# Minibinder replacements against a bacterial peptidase

Target, a bacterial peptidase: MIIHFRHKGLRLFFENDNPAKLQAHHIERIRRILYRLDEAGSIEDMDVVGWALHPLKGSLRDFWSVRVDGNWRIIFRFEDGNASEVDYLDYH

Starting binder: MKVTKESVEKQMDKVGDAENFVEMPADSIEELLAQLKKVEPGSEEAKAIKAKLKEQMQRFASNSGNLLALALMLAIMLAIYKEEKENQ

This is the structural model for those sequences.
Amino acid sequence: MIIHFRHKGLRLFFENDNPAKLQAHHIERIRRILYRLDEAGSIEDMDVVGWALHPLKGSLRDFWSVRVDGNWRIIFRFEDGNASEVDYLDYH
Amino acid sequence: MKVTKESVEKQMDKVGDAENFVEMPADSIEELLAQLKKVEPGSEEAKAIKAKLKEQMQRFASNSGNLLALALMLAIMLAIYKEEKENQ
């Protein structure tokens, strides 16, 4: 279950179906990622072909990353079936 | 000036953060190469993908250089830290 968003635009989209803060061509991919993340019981549920699931390093060492498009990622913490600090950012 | 456990740990975080920046363009390059195989050679779509590939290759090279510099700094800091602990 997603219990916390760091990115307010993702929260607005997930909770209110308002994509105003997201890129239009990312919306369908973001929807699929967020709905699967909300239903995920374990991190392996996020290991989807084409999503490039992997752990991050350094100051983000407790985060996971999935690919939206190009260098755009959704990152999140995942513990005990819950996702938190869900964020949407460009790794350029 | 003074190499501490805290400063070494902060440098380790900088190295890890830089590794994330190297890995992200590499993933984008793989995606773009797969897209290039699906479009008609010489098409406008192929030209756009190649331009994006060139940009990602430049970012990868720049980010790899930065990672190398940060990793060398860490190696030097670790050598100094070890030397100072052996003198106590």

All structures and binding outcomes here are predicted, not measured.

## D to Y at position 17, Q to L at position 56

By the model's reckoning, this variant binds far more weakly than the starting design, the current lead. In the lead, binder D17 on helix 1 hydrogen-bonds to target S59, including its backbone, and binder Q56 on helix 2 to target N71. The variant cannot be placed reliably, and neither replacement can be singled out here.

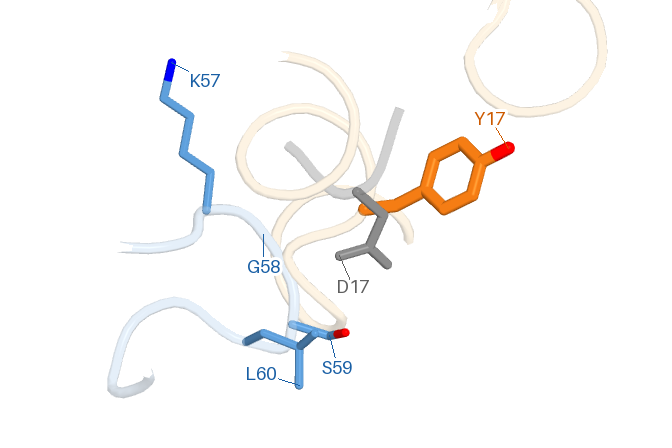
D to Y at position 17, overlaid on the lead's pose near target S59, with the old side chain gray, the new orange and target residues blue. Throughout, dashed lines are the polar contacts of just the one model drawn; a bond that most other predictions lack is treated as absent in the text.

## D to Y at position 17

Alone, this replacement is predicted to underperform the current lead badly, again with no dependable pose. The large tyrosine probably cannot reproduce the short aspartate's hydrogen bonds to the target's S59 loop.

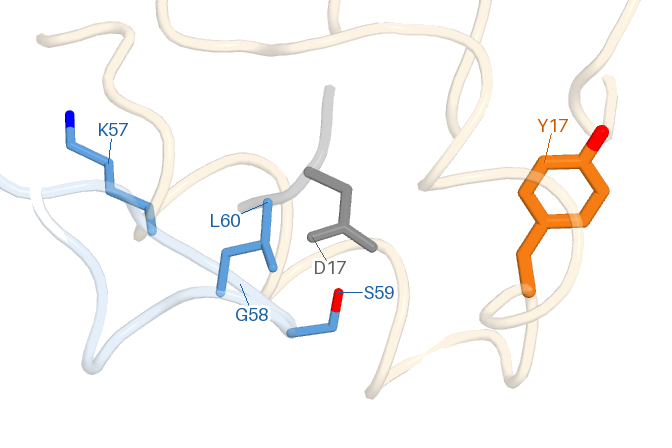
D to Y at position 17, overlaid beside target K57 through L60.

## M to F at position 24, R to Y at position 59

The model suggests that this pair leaves affinity far lower than before. Binder M24 lies against target H54, R73 and Y91, and binder R59 against target H92. The variant's placement is too uncertain for contacts to explain the loss.

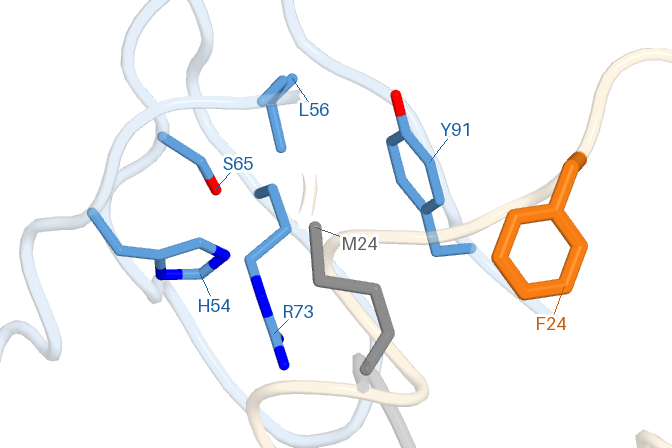
M to F at position 24, overlaid among target H54, R73 and Y91.

## G to T at position 16, F to N at position 21

Were the binder to take on these replacements, predicted binding would fall sharply. Binder G16 grazes target K57 and G58, and binder F21 grazes target Y91 and H92. No reliable pose emerges; threonine may crowd the loop, or asparagine may remove useful hydrophobic bulk.

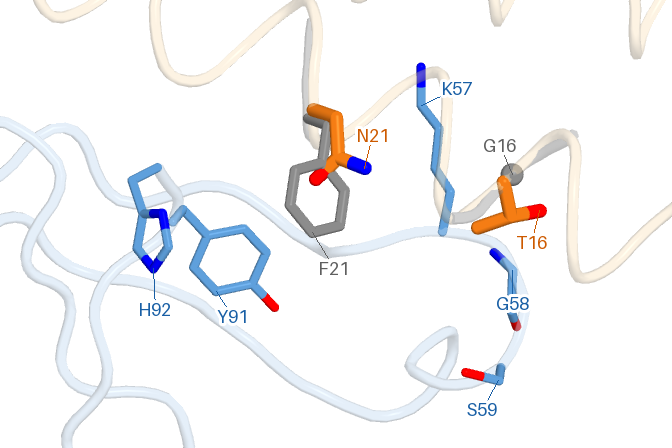
G to T at position 16 and F to N at position 21, overlaid near target K57, G58, Y91 and H92.

## G to L at position 16, N to Y at position 20

By the model's reckoning, this variant is a far weaker binder than the current lead. Binder N20 rests on target L56 and K57 and hydrogen-bonds to the K57 backbone. The new contacts are uncertain, but two enlarged side chains plausibly obstruct the approach to this loop.

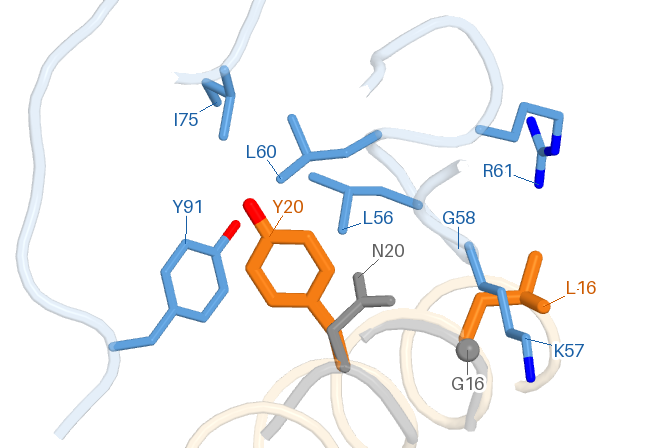
G to L at position 16 and N to Y at position 20, overlaid near target L56, K57 and G58.

## F to L at position 21, M to W at position 24

This pair is predicted to roughly match the current lead and is not kept. Binder L21 sits more firmly against target Y91 and H92. Binder W24 meets target R73, L89 and Y91, but lacks methionine's H54 contact and backbone hydrogen bond to R73. Gains and losses may cancel.

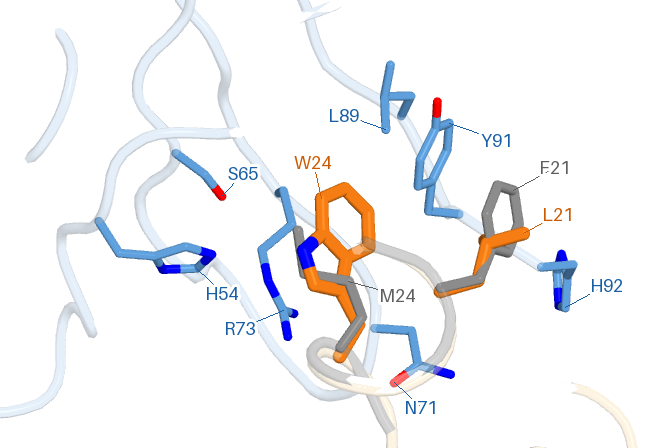
F to L at position 21 and M to W at position 24, with target R73, L89, Y91 and H92.

## E to K at position 23

The model suggests that this replacement raises affinity, and the variant becomes the current lead. Binder E23 forms a salt bridge with target K57, whereas K23 leans on target H54. Binder E19 takes over the bridge, so the benefit may come from adding a contact while the target lysine stays paired.

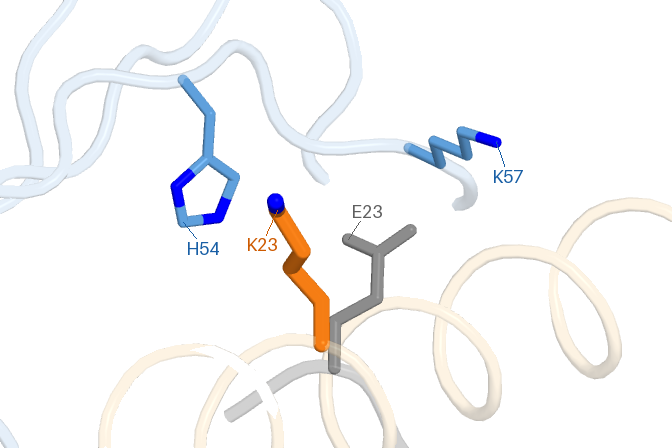
E to K at position 23, with target H54 and K57.

## F to M at position 21, R to Y at position 59

Taking on these replacements improves predicted binding, and both join K23 in the current lead. Binder position 21 touches target Y91 before and after, as binder position 59 does target H92. A closer fit is possible, but the unchanged partners neither explain the gain nor show which replacement supplies it.

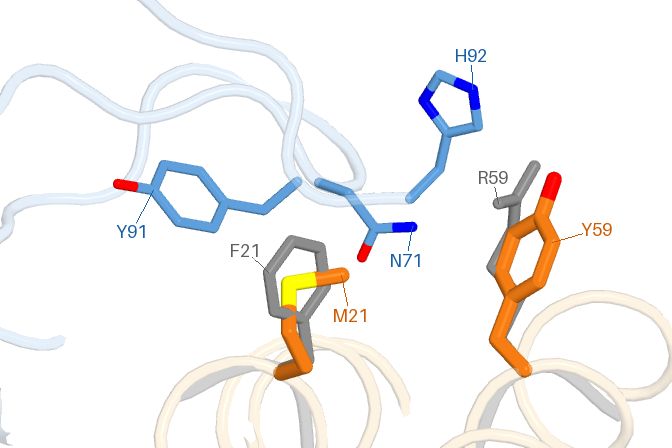
F to M at position 21 and R to Y at position 59, with target Y91 and H92.

## E to R at position 31, Q to M at position 56

By the model's reckoning, this variant binds more weakly than the current lead. Binder E31 forms a salt bridge with target R67, so arginine substitutes a like charge. Binder M56 only brushes target N71, losing glutamine's hydrogen bond. Hydrogen bonds from binder M24 to target R73 and binder S28 to target G70 also disappear. Either replacement could contribute.

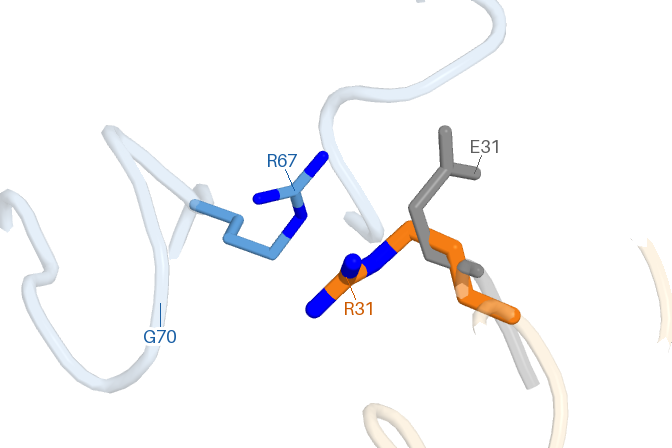
E to R at position 31, with target R67 and G70.

## M to V at position 21, Y to H at position 59

Set against the current lead, this pair is predicted to underperform. Binder V21 still touches target Y91, while binder H59 trades packing against target H92 for a hydrogen bond to its backbone. That trade may cost something, as may valine's shorter reach and poorer fit to a helix.

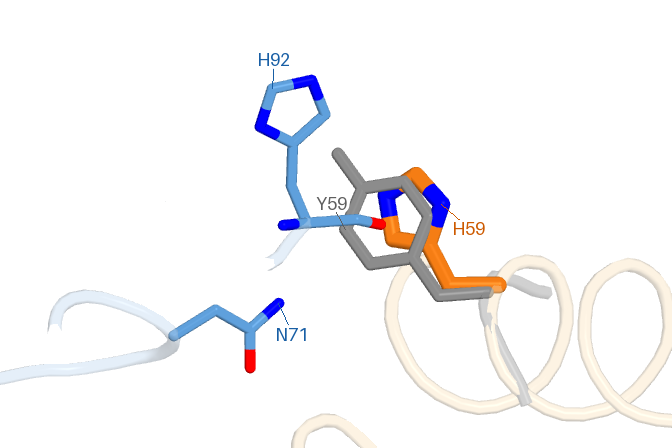
Y to H at position 59, with target N71 and H92.

## D to S at position 13, E to R at position 31

The model suggests that these replacements lower affinity. Binder S13 hydrogen-bonds to the target S59 backbone but gives up aspartate's salt bridge with target R61. Binder R31 again faces target R67, and the bond from binder M24 to target R73 is again lost. Leaving two target arginines without these acidic partners is a likely cause.

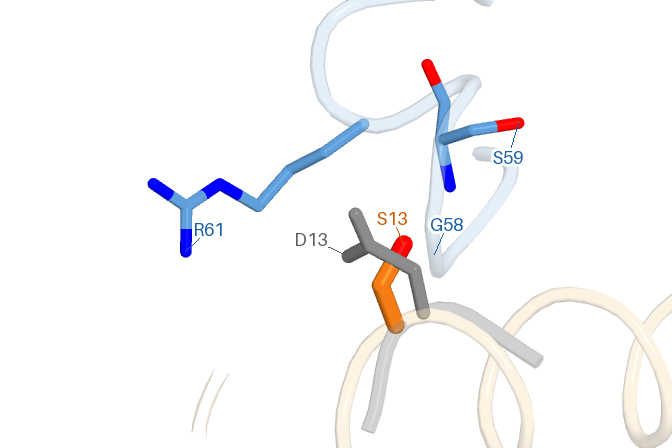
D to S at position 13, with target G58, S59 and R61.

## D to N at position 27, Y to H at position 59

Were the binder to adopt this pair, predicted binding would stay about the same, so the current lead stands. Binder D27 only skims the target, while N27 settles against target A52. Binder H59 keeps the packing against target H92 this time, suggesting that histidine is tolerable in some contexts.

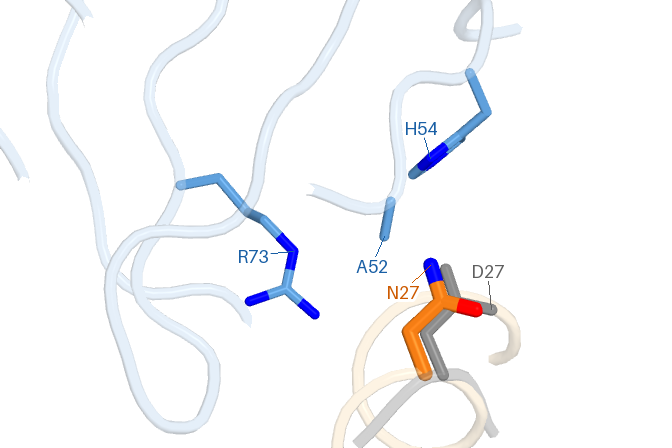
D to N at position 27, with target A52, H54 and R73.

## D to P at position 17, S to A at position 28

By the model's reckoning, this variant is a much weaker binder, with no trustworthy pose. Binder D17 hydrogen-bonds to target S59, and binder S28 to target N71 and the G70 backbone. Neither new side chain can make those bonds, and proline may also distort helix 1.

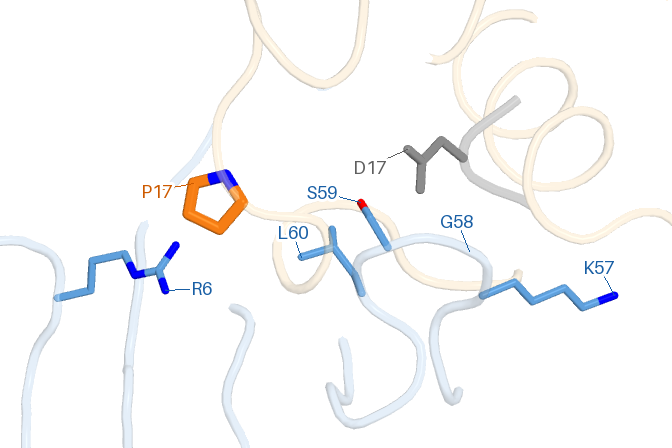
D to P at position 17, overlaid near target K57 through L60.

## N to Q at position 20, K to S at position 23

This pair is predicted to fall far short of the current lead, and its pose is uncertain. Glutamine's extra carbon may misalign the bond from binder N20 to the target K57 backbone. Serine is probably too short to reach target H54 as binder K23 does.

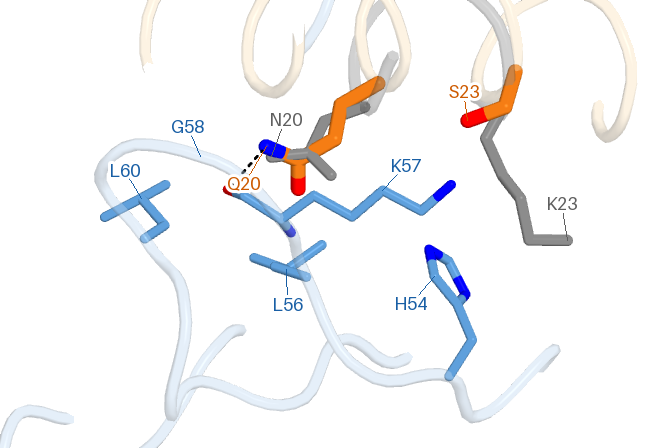
N to Q at position 20 and K to S at position 23, with target H54, L56 and K57.

## G to P at position 16, S to P at position 28

The model suggests that these replacements leave affinity much lower, with no reliable placement. Proline lacks the backbone hydrogen that a helix depends on, so two may deform helix 1. The hydroxyl of binder S28, which faces target G70 and N71, also goes.

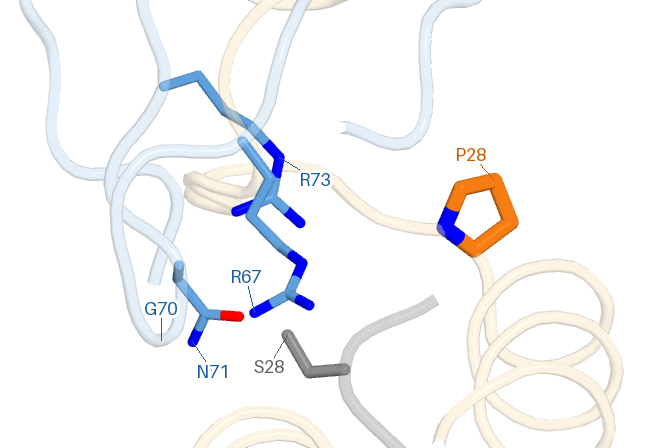
S to P at position 28, overlaid near target G70, N71 and R73.

## M to W at position 24, P to A at position 25

Taking on this pair brings a large improvement in predicted binding, and the variant becomes the current lead. Binder W24 gives up methionine's contact with target H54 but keeps R73 and Y91, along with the backbone hydrogen bond to R73. It also reaches target L56 and S65, hydrogen-bonding to the latter.

Binder A25 only grazes target Y91, yet binder S28, Q56 and Y59 all gain hydrogen bonds to that residue, while S28 loses its bond to target N71. Removing proline may let the helix seat the broad tryptophan ring against the target's strands. The earlier round with W24, in a different background, shows no gain, so tryptophan alone cannot be credited.

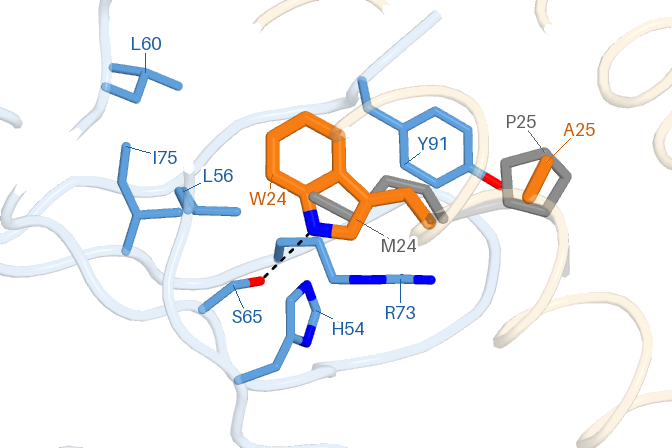
M to W at position 24 and P to A at position 25, with target L56, S65, R73 and Y91.

## The resulting design

The best design carries M21, K23, W24, A25 and Y59 and is predicted to bind far better than the start.

Its sequence: MKVTKESVEKQMDKVGDAENMVKWAADSIEELLAQLKKVEPGSEEAKAIKAKLKEQMQYFASNSGNLLALALMLAIMLAIYKEEKENQ

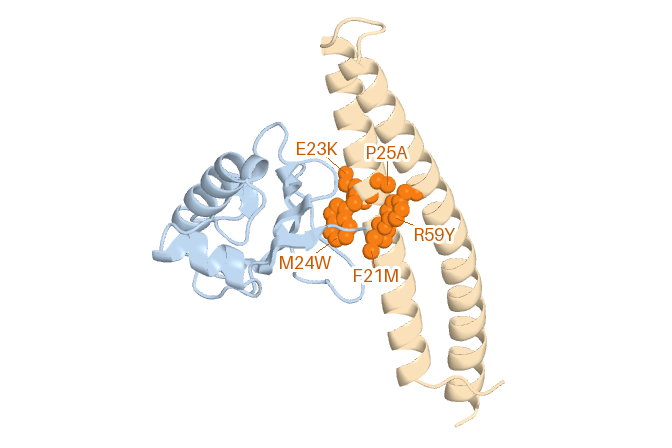
The whole complex, with the target pale blue, the binder pale orange and side chains that differ from the start as orange spheres.

## What the predictions favor

Along the target's K57 to R61 loop, the predictions favor short polar binder residues, D17 and N20, for hydrogen bonding. They also favor acids at binder positions 13, 19 and 31, opposite target R61, K57 and R67.

At the center, the preferred binder has tryptophan at 24 together with alanine at 25, and lysine at 23 against target H54. Binder S28, Q56 and aromatic Y59 supply hydrogen bonds around target G70, N71 and Y91, while position 21 stays hydrophobic.

The clearest thing to avoid is tyrosine at binder position 17. Paired replacements also argue against larger residues at 16 and 20, new prolines in helix 1, and positive charge at 31.